# Side-chain replacements in a minibinder against GrpE

The target is protein GrpE from Helcococcus.

Target sequence: MKKDKNKETIEKDLEKESEEEVAEETKNEESSKNSEEEIKEESSSNENEESVDENAKLKDSLLRLQADFSNYKRRVEKEKADIHKYAAESIITKLLPVLDNFDRAFKEVQEEDKEDAFTKGIELIRQDLDKILVQEGLEVIESDNQKFDANLHHAVFMEENDEVESEHIIETFQKGYKLKDKVIRPAMVKVSK

Starting binder sequence: SLEEMRKELKEMEDDIGKDAKDIVKDNKEIIKNGIKDFDKIYDKLKKLIEKLKKFLKKLKKLN

The two are predicted to dock like this:
């Protein structure tokens, strides 16, 4: 196994710029230039021509392999980005009903039960869930006392109200959420006419 | 390998979603029965959070 590609010689030819340089394609076309330096071998026979042809085939194979690897790498990075982008959104969306039910349950806890150890334990574990979701970029959409915005809110009812300005939110029936600036669920609200 | 990861994440997501539905169902009973059934939900919530942490950790390994 001594045919020793002799990477040393190749590396010396690269001397200056980084390797991402077109230099690799230039070297793959190098067979035409190498024939200048091997003039004395050119006069010989089929052995030189077969050796040059094999080097050209090897260079073509290496170039093709490099292109295939580059395309594969790019595809894998794109697939990773797509998975990362949508997977957290999908699972967090499925957890929103859990958050909704906790909000409802805590509203309906009796005053005497609020001091109970289990009630406080549930509050703490709910806060742990909140921390995890906020770290992933989850945000509650502001709706109480806000002007209705069709990009953030969904009007379930409209009602005339003397105390709330027209097109403002009277009440929030269900919290809306954003994940990294994307609305994954609008807030369900009652709007003043 | 990436396809195996995608399949694994989908299975974890479906499992978490099922647990979330069970928690929602149990929580409706708590609203009716007061505080007595919080024990049922407490353990399920801890389990859900552990599964979610595993999911997010696996998702981070893709980066």
């Amino acid at each position: 196994m001594k045919k020793d590609k002799n990477k040393e010689t190749i590396e010396k030819d690269l001397e200056k710029e980084s390797e991402e340089e077109v230099a690799e394609e230039t070297k793959n076309e190098e067979s035409s230039k190498n024939s200048e330096e091997e003039i004395k071998e050119e006069s010989s026979s089929n052995e030189n021509e077969e050796s040059v042809d094999e080097n050209a085939k090897l260079k073509d194979s290496l170039l093709r392999l490099q292109a295939d690897f580059s395309n594969y790498k790019r595809r894998v990075e794109k697939e990773k980005a797509d998975i990362h982008k949508y997977a957290a959104e999908s699972i967090i969306t499925k957890l929103l009903p859990v958050l909704d039910n906790f909000d409802r349950a805590f509203k309906e806890v009796q005053e005497e039960d609020k001091e109970d150890a289990f009630t406080k334990g549930i509050e703490l574990i709910r806060q742990d869930l909140d921390k995890i979701l906020v770290q992933e970029g989850l945000e509650v959409i502001e709706s109480d006392n806000q002007k209705f915005d069709a990009n953030l809110h969904h009007a379930v009812f409209m009602e005339e109200n003397d105390e709330v300005e027209s097109e403002h939110i009277i009440e929030t029936f269900q919290k809306g959420y954003k994940l990294k600036d994307k609305v994954i669920r609008p807030a369900m609200v009652k709007v003043s006419k | 390998s990436l396809e195996e990861m995608r399949k694994e994440l989908k299975e974890m997501e479906d499992d978490i979603g099922k647990d979330a539905k069970d928690i929602v169902k149990d929580n409706k009973e708590i609203i009716k029965n007061g505080i007595k059934d919080f024990d049922k939900i407490y353990d399920k919530l801890k389990k859900l959070i552990e599964k979610l942490k595993k999911f997010l950790k696996k998702l981070k390994k893709l980066n």

All structures and outcomes described here are computational predictions, and none has been measured in an experiment.

## 1. E13D

E13D, in the binder's first helix, is predicted to bind more tightly than the starting design and becomes the reference. Aspartate keeps the glutamate's hydrogen bond to target S90, its packing against I91 and its salt bridge with K94, and also packs against that lysine. An unfavorable approach between binder K10 and target K94 disappears. The shorter acidic side chain may hold K94 in a better position.

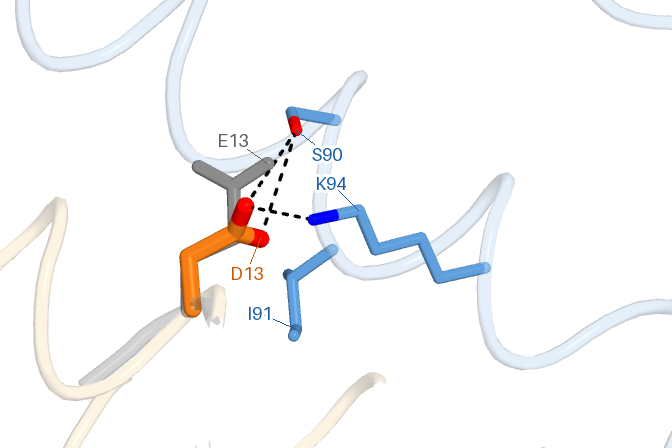
E13D beside target S90, I91 and K94, with the old side chain in gray, the new one in orange and target residues in blue. The close-ups each come from a single predicted structure, whose polar contacts are dashed; a bond that most other predictions lack is treated as absent in the text.

## 2. L45M

Predicted affinity is about the same with L45M, in the second helix, and the reference stays. Leucine lies against target F102 and I125, while the longer methionine also reaches V98 and L129. Binder N27 and I41 gain contact with target F102, but binder K53 loses its salt bridge to target D128. These gains and losses may cancel.

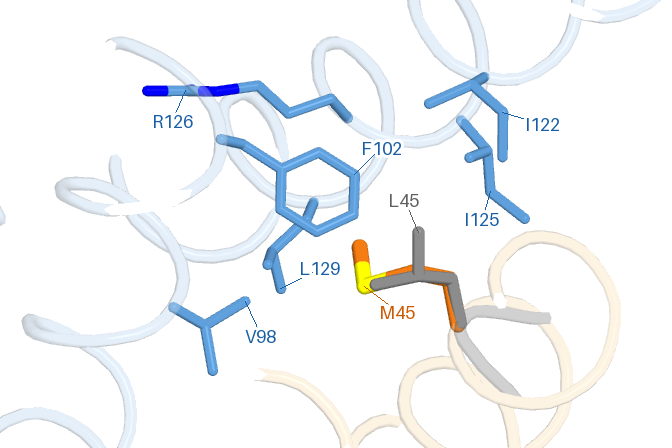
L45M among target V98, F102, I122, I125 and L129.

## 3. V24R

V24R is expected to reduce affinity sharply and is not kept. In the reference, this first-helix valine rests on target P97, V98 and N101 and forms a backbone hydrogen bond to N101. The variant cannot be placed reliably on the target, so its contacts are unknown. A long, charged arginine probably fits poorly on this close-packed, largely nonpolar patch.

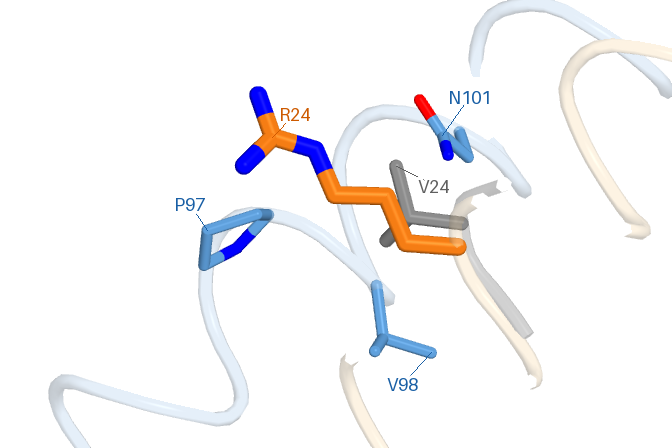
V24R with target P97, V98 and N101.

## 4. L2T/F38L

The L2T/F38L variant underperforms in silico by a wide margin and is dropped. In the reference, binder L2 touches target E79, K80 and I83, while binder F38 meets target F118, T119 and I122 at the opposite end of the interface. No dependable binding arrangement emerges for the variant. Both replacements remove hydrophobic surface, which could loosen either end, but their effects cannot be separated.

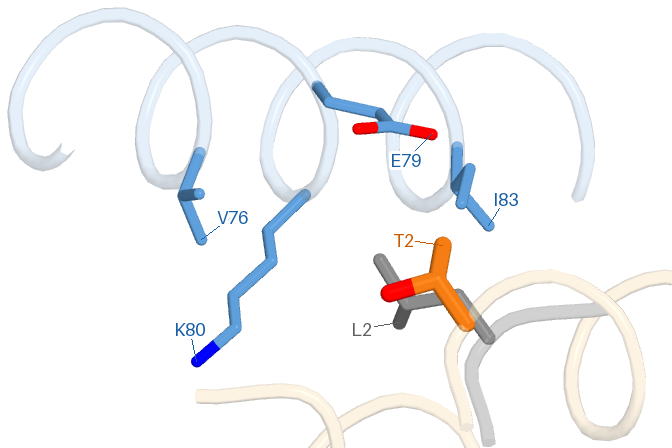
L2T with target V76, E79, K80 and I83.

## 5. I35P/D39K

The predicted effect of I35P/D39K is strongly positive, and both replacements join E13D in the reference. In the loop between the binder's helices, I35 contacts target D113, D116 and T119, whereas proline touches only D113. Binder position 39, early in the second helix, lies against target F118 before and after, and binder I41 gains contact with target I122.

Proline may stiffen the loop in a useful shape, and lysine may suit the neighborhood of acidic target D113 and D116 better than aspartate does. Neither replacement is tested alone, so the gain belongs to the pair.

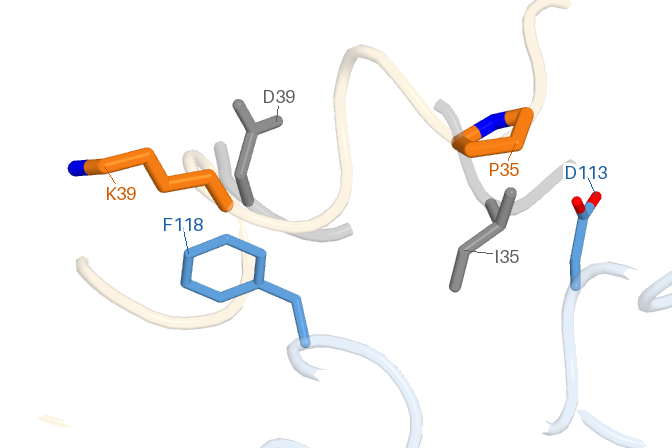
I35P/D39K near target D113 and F118, with the previous binder superimposed on the new pose.

## 6. S1R

With S1R, predicted affinity is much lower, so serine stays. Neither residue makes a persistent target contact from the binder's N-terminus. Farther away, binder F38 gains contact with target F118 and binder L45 loses contact with target I122. These small shifts do not explain so large a drop.

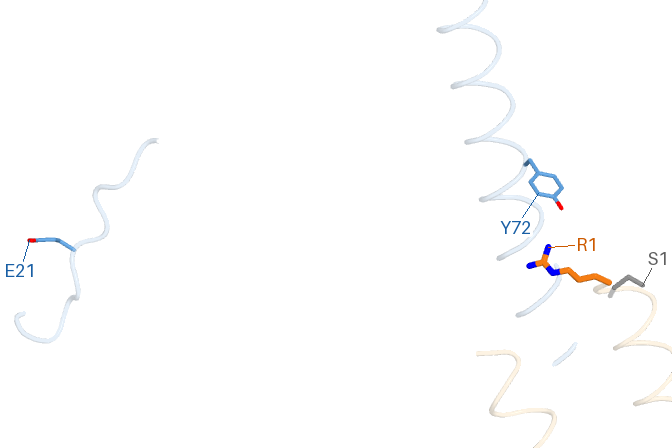
S1R with target E21 and Y72.

## 7. D13W/L62H

D13W/L62H is predicted to bind far more weakly and is discarded. In the reference, binder D13 engages target S90, I91 and K94, and binder L62, at the end of the second helix, touches target I83. The variant's position on the target is too uncertain to assign contacts. Tryptophan adds bulk and cannot form the salt bridge to K94, while histidine is a more polar partner for I83. Either change, or both, could be responsible.

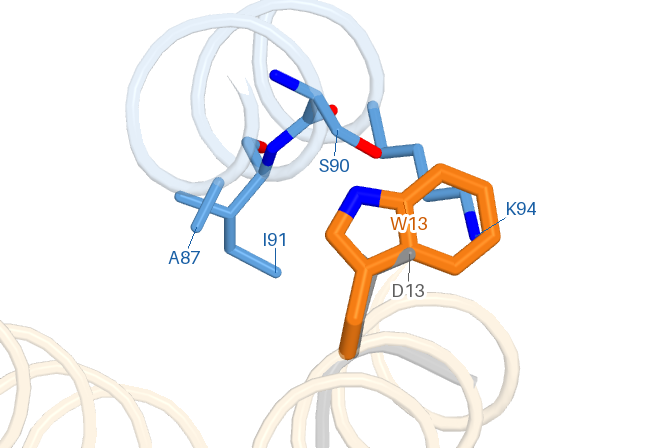
D13W near target A87, S90, I91 and K94, with the variant superimposed on the earlier design's pose.

## 8. F38Y/L48M

F38Y/L48M performs about as well as the reference in silico and is not adopted. Binder F38 contacts target D113 and T119 in the reference, whereas tyrosine lies against D113 and D116 and forms a hydrogen bond to D113. Methionine at binder position 48 preserves the contact with target L95, and binder L52 loses contact with target I132. The added hydrogen bond brings no net benefit in this pairing, perhaps because it competes with water.

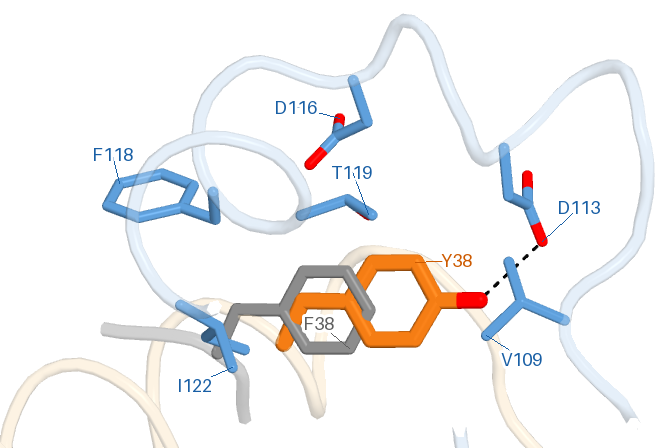
F38Y among target D113, D116, F118, T119 and I122.

## 9. E50Q

E50Q leaves predicted affinity essentially unchanged, and the reference stands. Neither glutamate nor glutamine at this second-helix position touches the target consistently, which probably explains why removing the charge matters little.

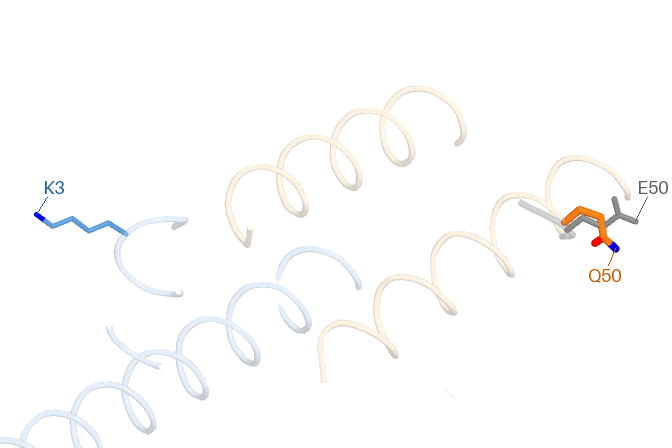
E50Q with target K3.

## 10. N27L

N27L is expected to enhance affinity and is carried forward in the new reference. The asparagine, in the first helix, only grazes target N101, whereas leucine settles against N101, F102 and A105. A nonpolar side chain appears to cover this partly hydrophobic surface better than an amide does.

Other binder residues adjust as well. K28 gains contact with target N101, I30 with target A105 and F38 with target F106, while V24 parts from target N101 and F38 from target T119.

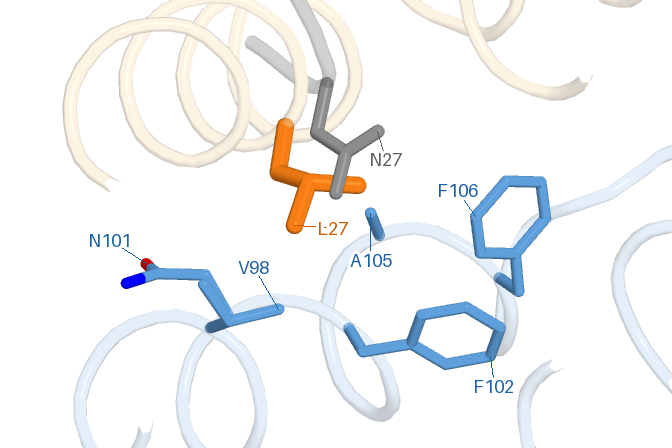
N27L among target V98, N101, F102, A105 and F106.

## 11. L52P

L52P has a strongly negative predicted effect, and leucine is retained. From within the second helix, it contacts target I91, L95 and I132, and proline keeps only I91 and L95. Binder L48 gains contact with target V98, but binder L27 and I30 separate from target A105, and binder F38 from target F106. Proline lacks the backbone hydrogen needed for regular helical bonding, so it probably distorts the helix as well as covering less of the target.

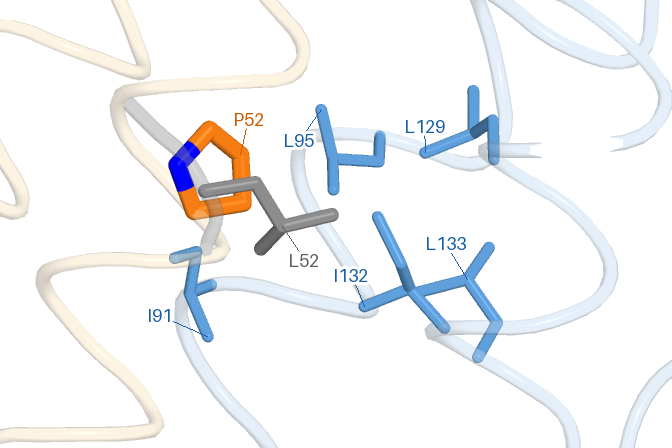
L52P among target I91, L95, L129, I132 and L133.

## 12. L45M

Made on the updated reference, L45M again has a roughly neutral predicted effect and is not kept. Methionine retains target F102 and I125 and exchanges I122 for V98. Binder F38 trades target D113 for F118, while binder I41 and Y42 lose target I122 and F118, respectively. This hydrophobic site seems to accept either side chain.

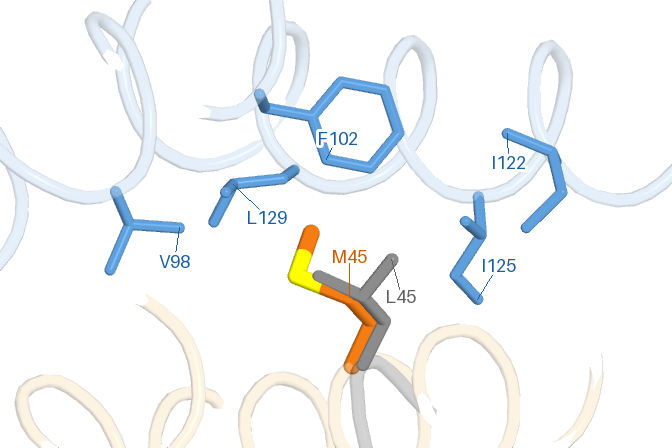
L45M with target V98, F102, I122, I125 and L129.

## 13. N63Q

N63Q is predicted to bind about as tightly as the reference, which stays in place. The binder's C-terminal asparagine has no lasting target contact, while the longer glutamine reaches target H84 and forms a hydrogen bond with it. A bond at a presumably mobile chain end may be worth little.

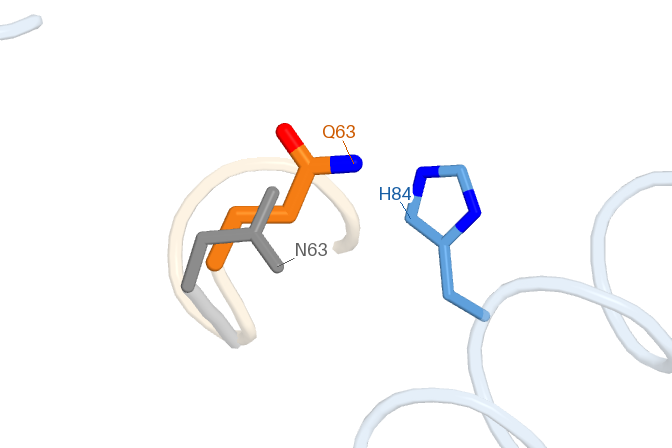
N63Q near target H84, with the previous binder superimposed on the new pose.

## 14. I30A/L56V

Little change in affinity is expected from I30A/L56V, and neither replacement is carried forward. Alanine at binder position 30 gives up the contact with target A105, while valine at position 56 still touches target E136. Binder D13 gains a hydrogen bond to the backbone of target I91, but binder L27 loses target A105 and binder F38 loses target F106 and D113. The lost contacts may be dispensable, or the new bond may offset them.

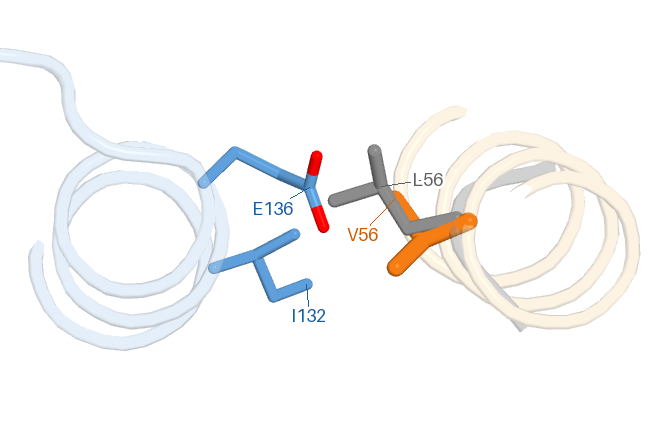
L56V with target I132 and E136.

## 15. L56V

On its own, L56V roughly matches the reference in silico, and leucine stays. Contact with target E136 persists, although binder L52 loses target I91 and binder L59 loses target A87. Leucine's extra reach probably adds little against a charged partner.

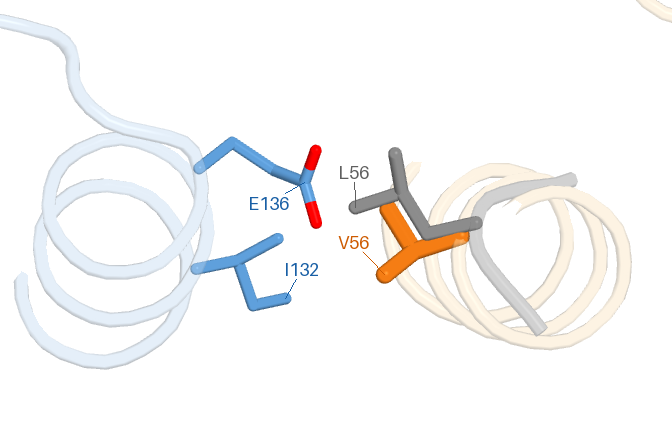
L56V beside target I132 and E136.

## 16. I31A

Predicted affinity holds about steady with I31A, so the reference is unchanged. Isoleucine, late in the first helix, touches target N101, R104 and A105, and alanine keeps only A105. Packing against the two polar residues appears to contribute little.

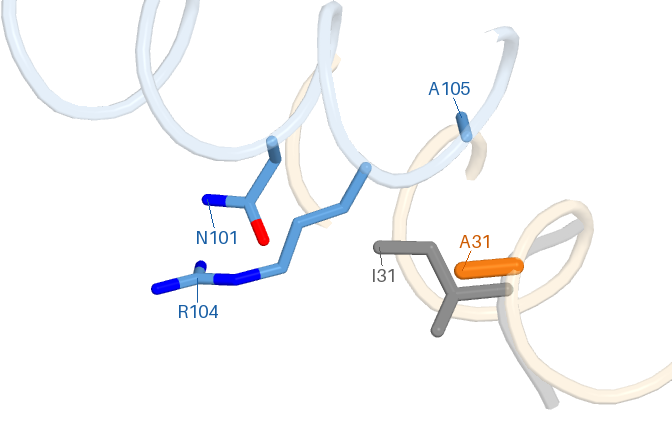
I31A with target N101, R104 and A105.

## Final design and target preferences

The best design is variant 10, which carries E13D/N27L/I35P/D39K. It is predicted to bind much more tightly than the starting design, and its interface is modelled with confidence.

Final binder sequence: SLEEMRKELKEMDDDIGKDAKDIVKDLKEIIKNGPKDFKKIYDKLKKLIEKLKKFLKKLKKLN

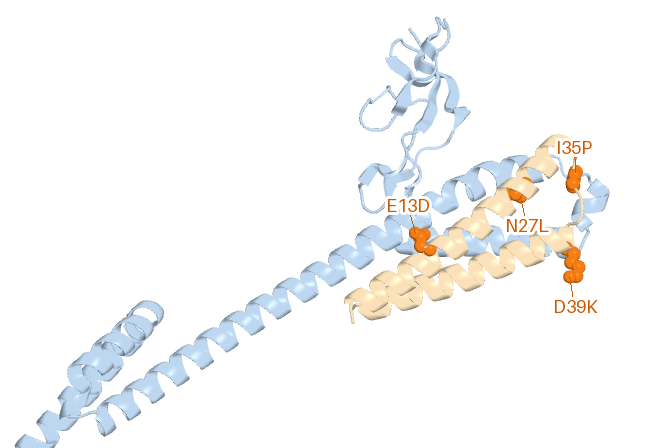
The whole final complex, with the target in pale blue, the binder in pale orange and the side chains of E13D/N27L/I35P/D39K as orange spheres.

The predictions favor a two-helix binder that covers the target's long hydrophobic surface with nonpolar side chains. On the first helix, a compact V24 suits target P97 and V98, and leucine at position 27 suits target F102 and A105. On the second, binder F38, Y42, L45, L48, I49, L52 and F55 cover a strip that includes target I91, L95, F102, F106, I122, I125 and I132. Beside this strip, a short acidic residue at binder position 13 is preferred for target S90 and K94. Proline at binder position 35 and lysine at 39 are favored as a pair.

The predictions tolerate smaller side chains at binder positions 30, 31 and 56 and methionine at 45, and show no clear gain for variants adding hydrogen bonds at 38 or 63. They argue against arginine at binder position 1 or 24, proline within the helix at 52, and the combinations L2T/F38L and D13W/L62H, which reduce nonpolar surface or remove a salt bridge.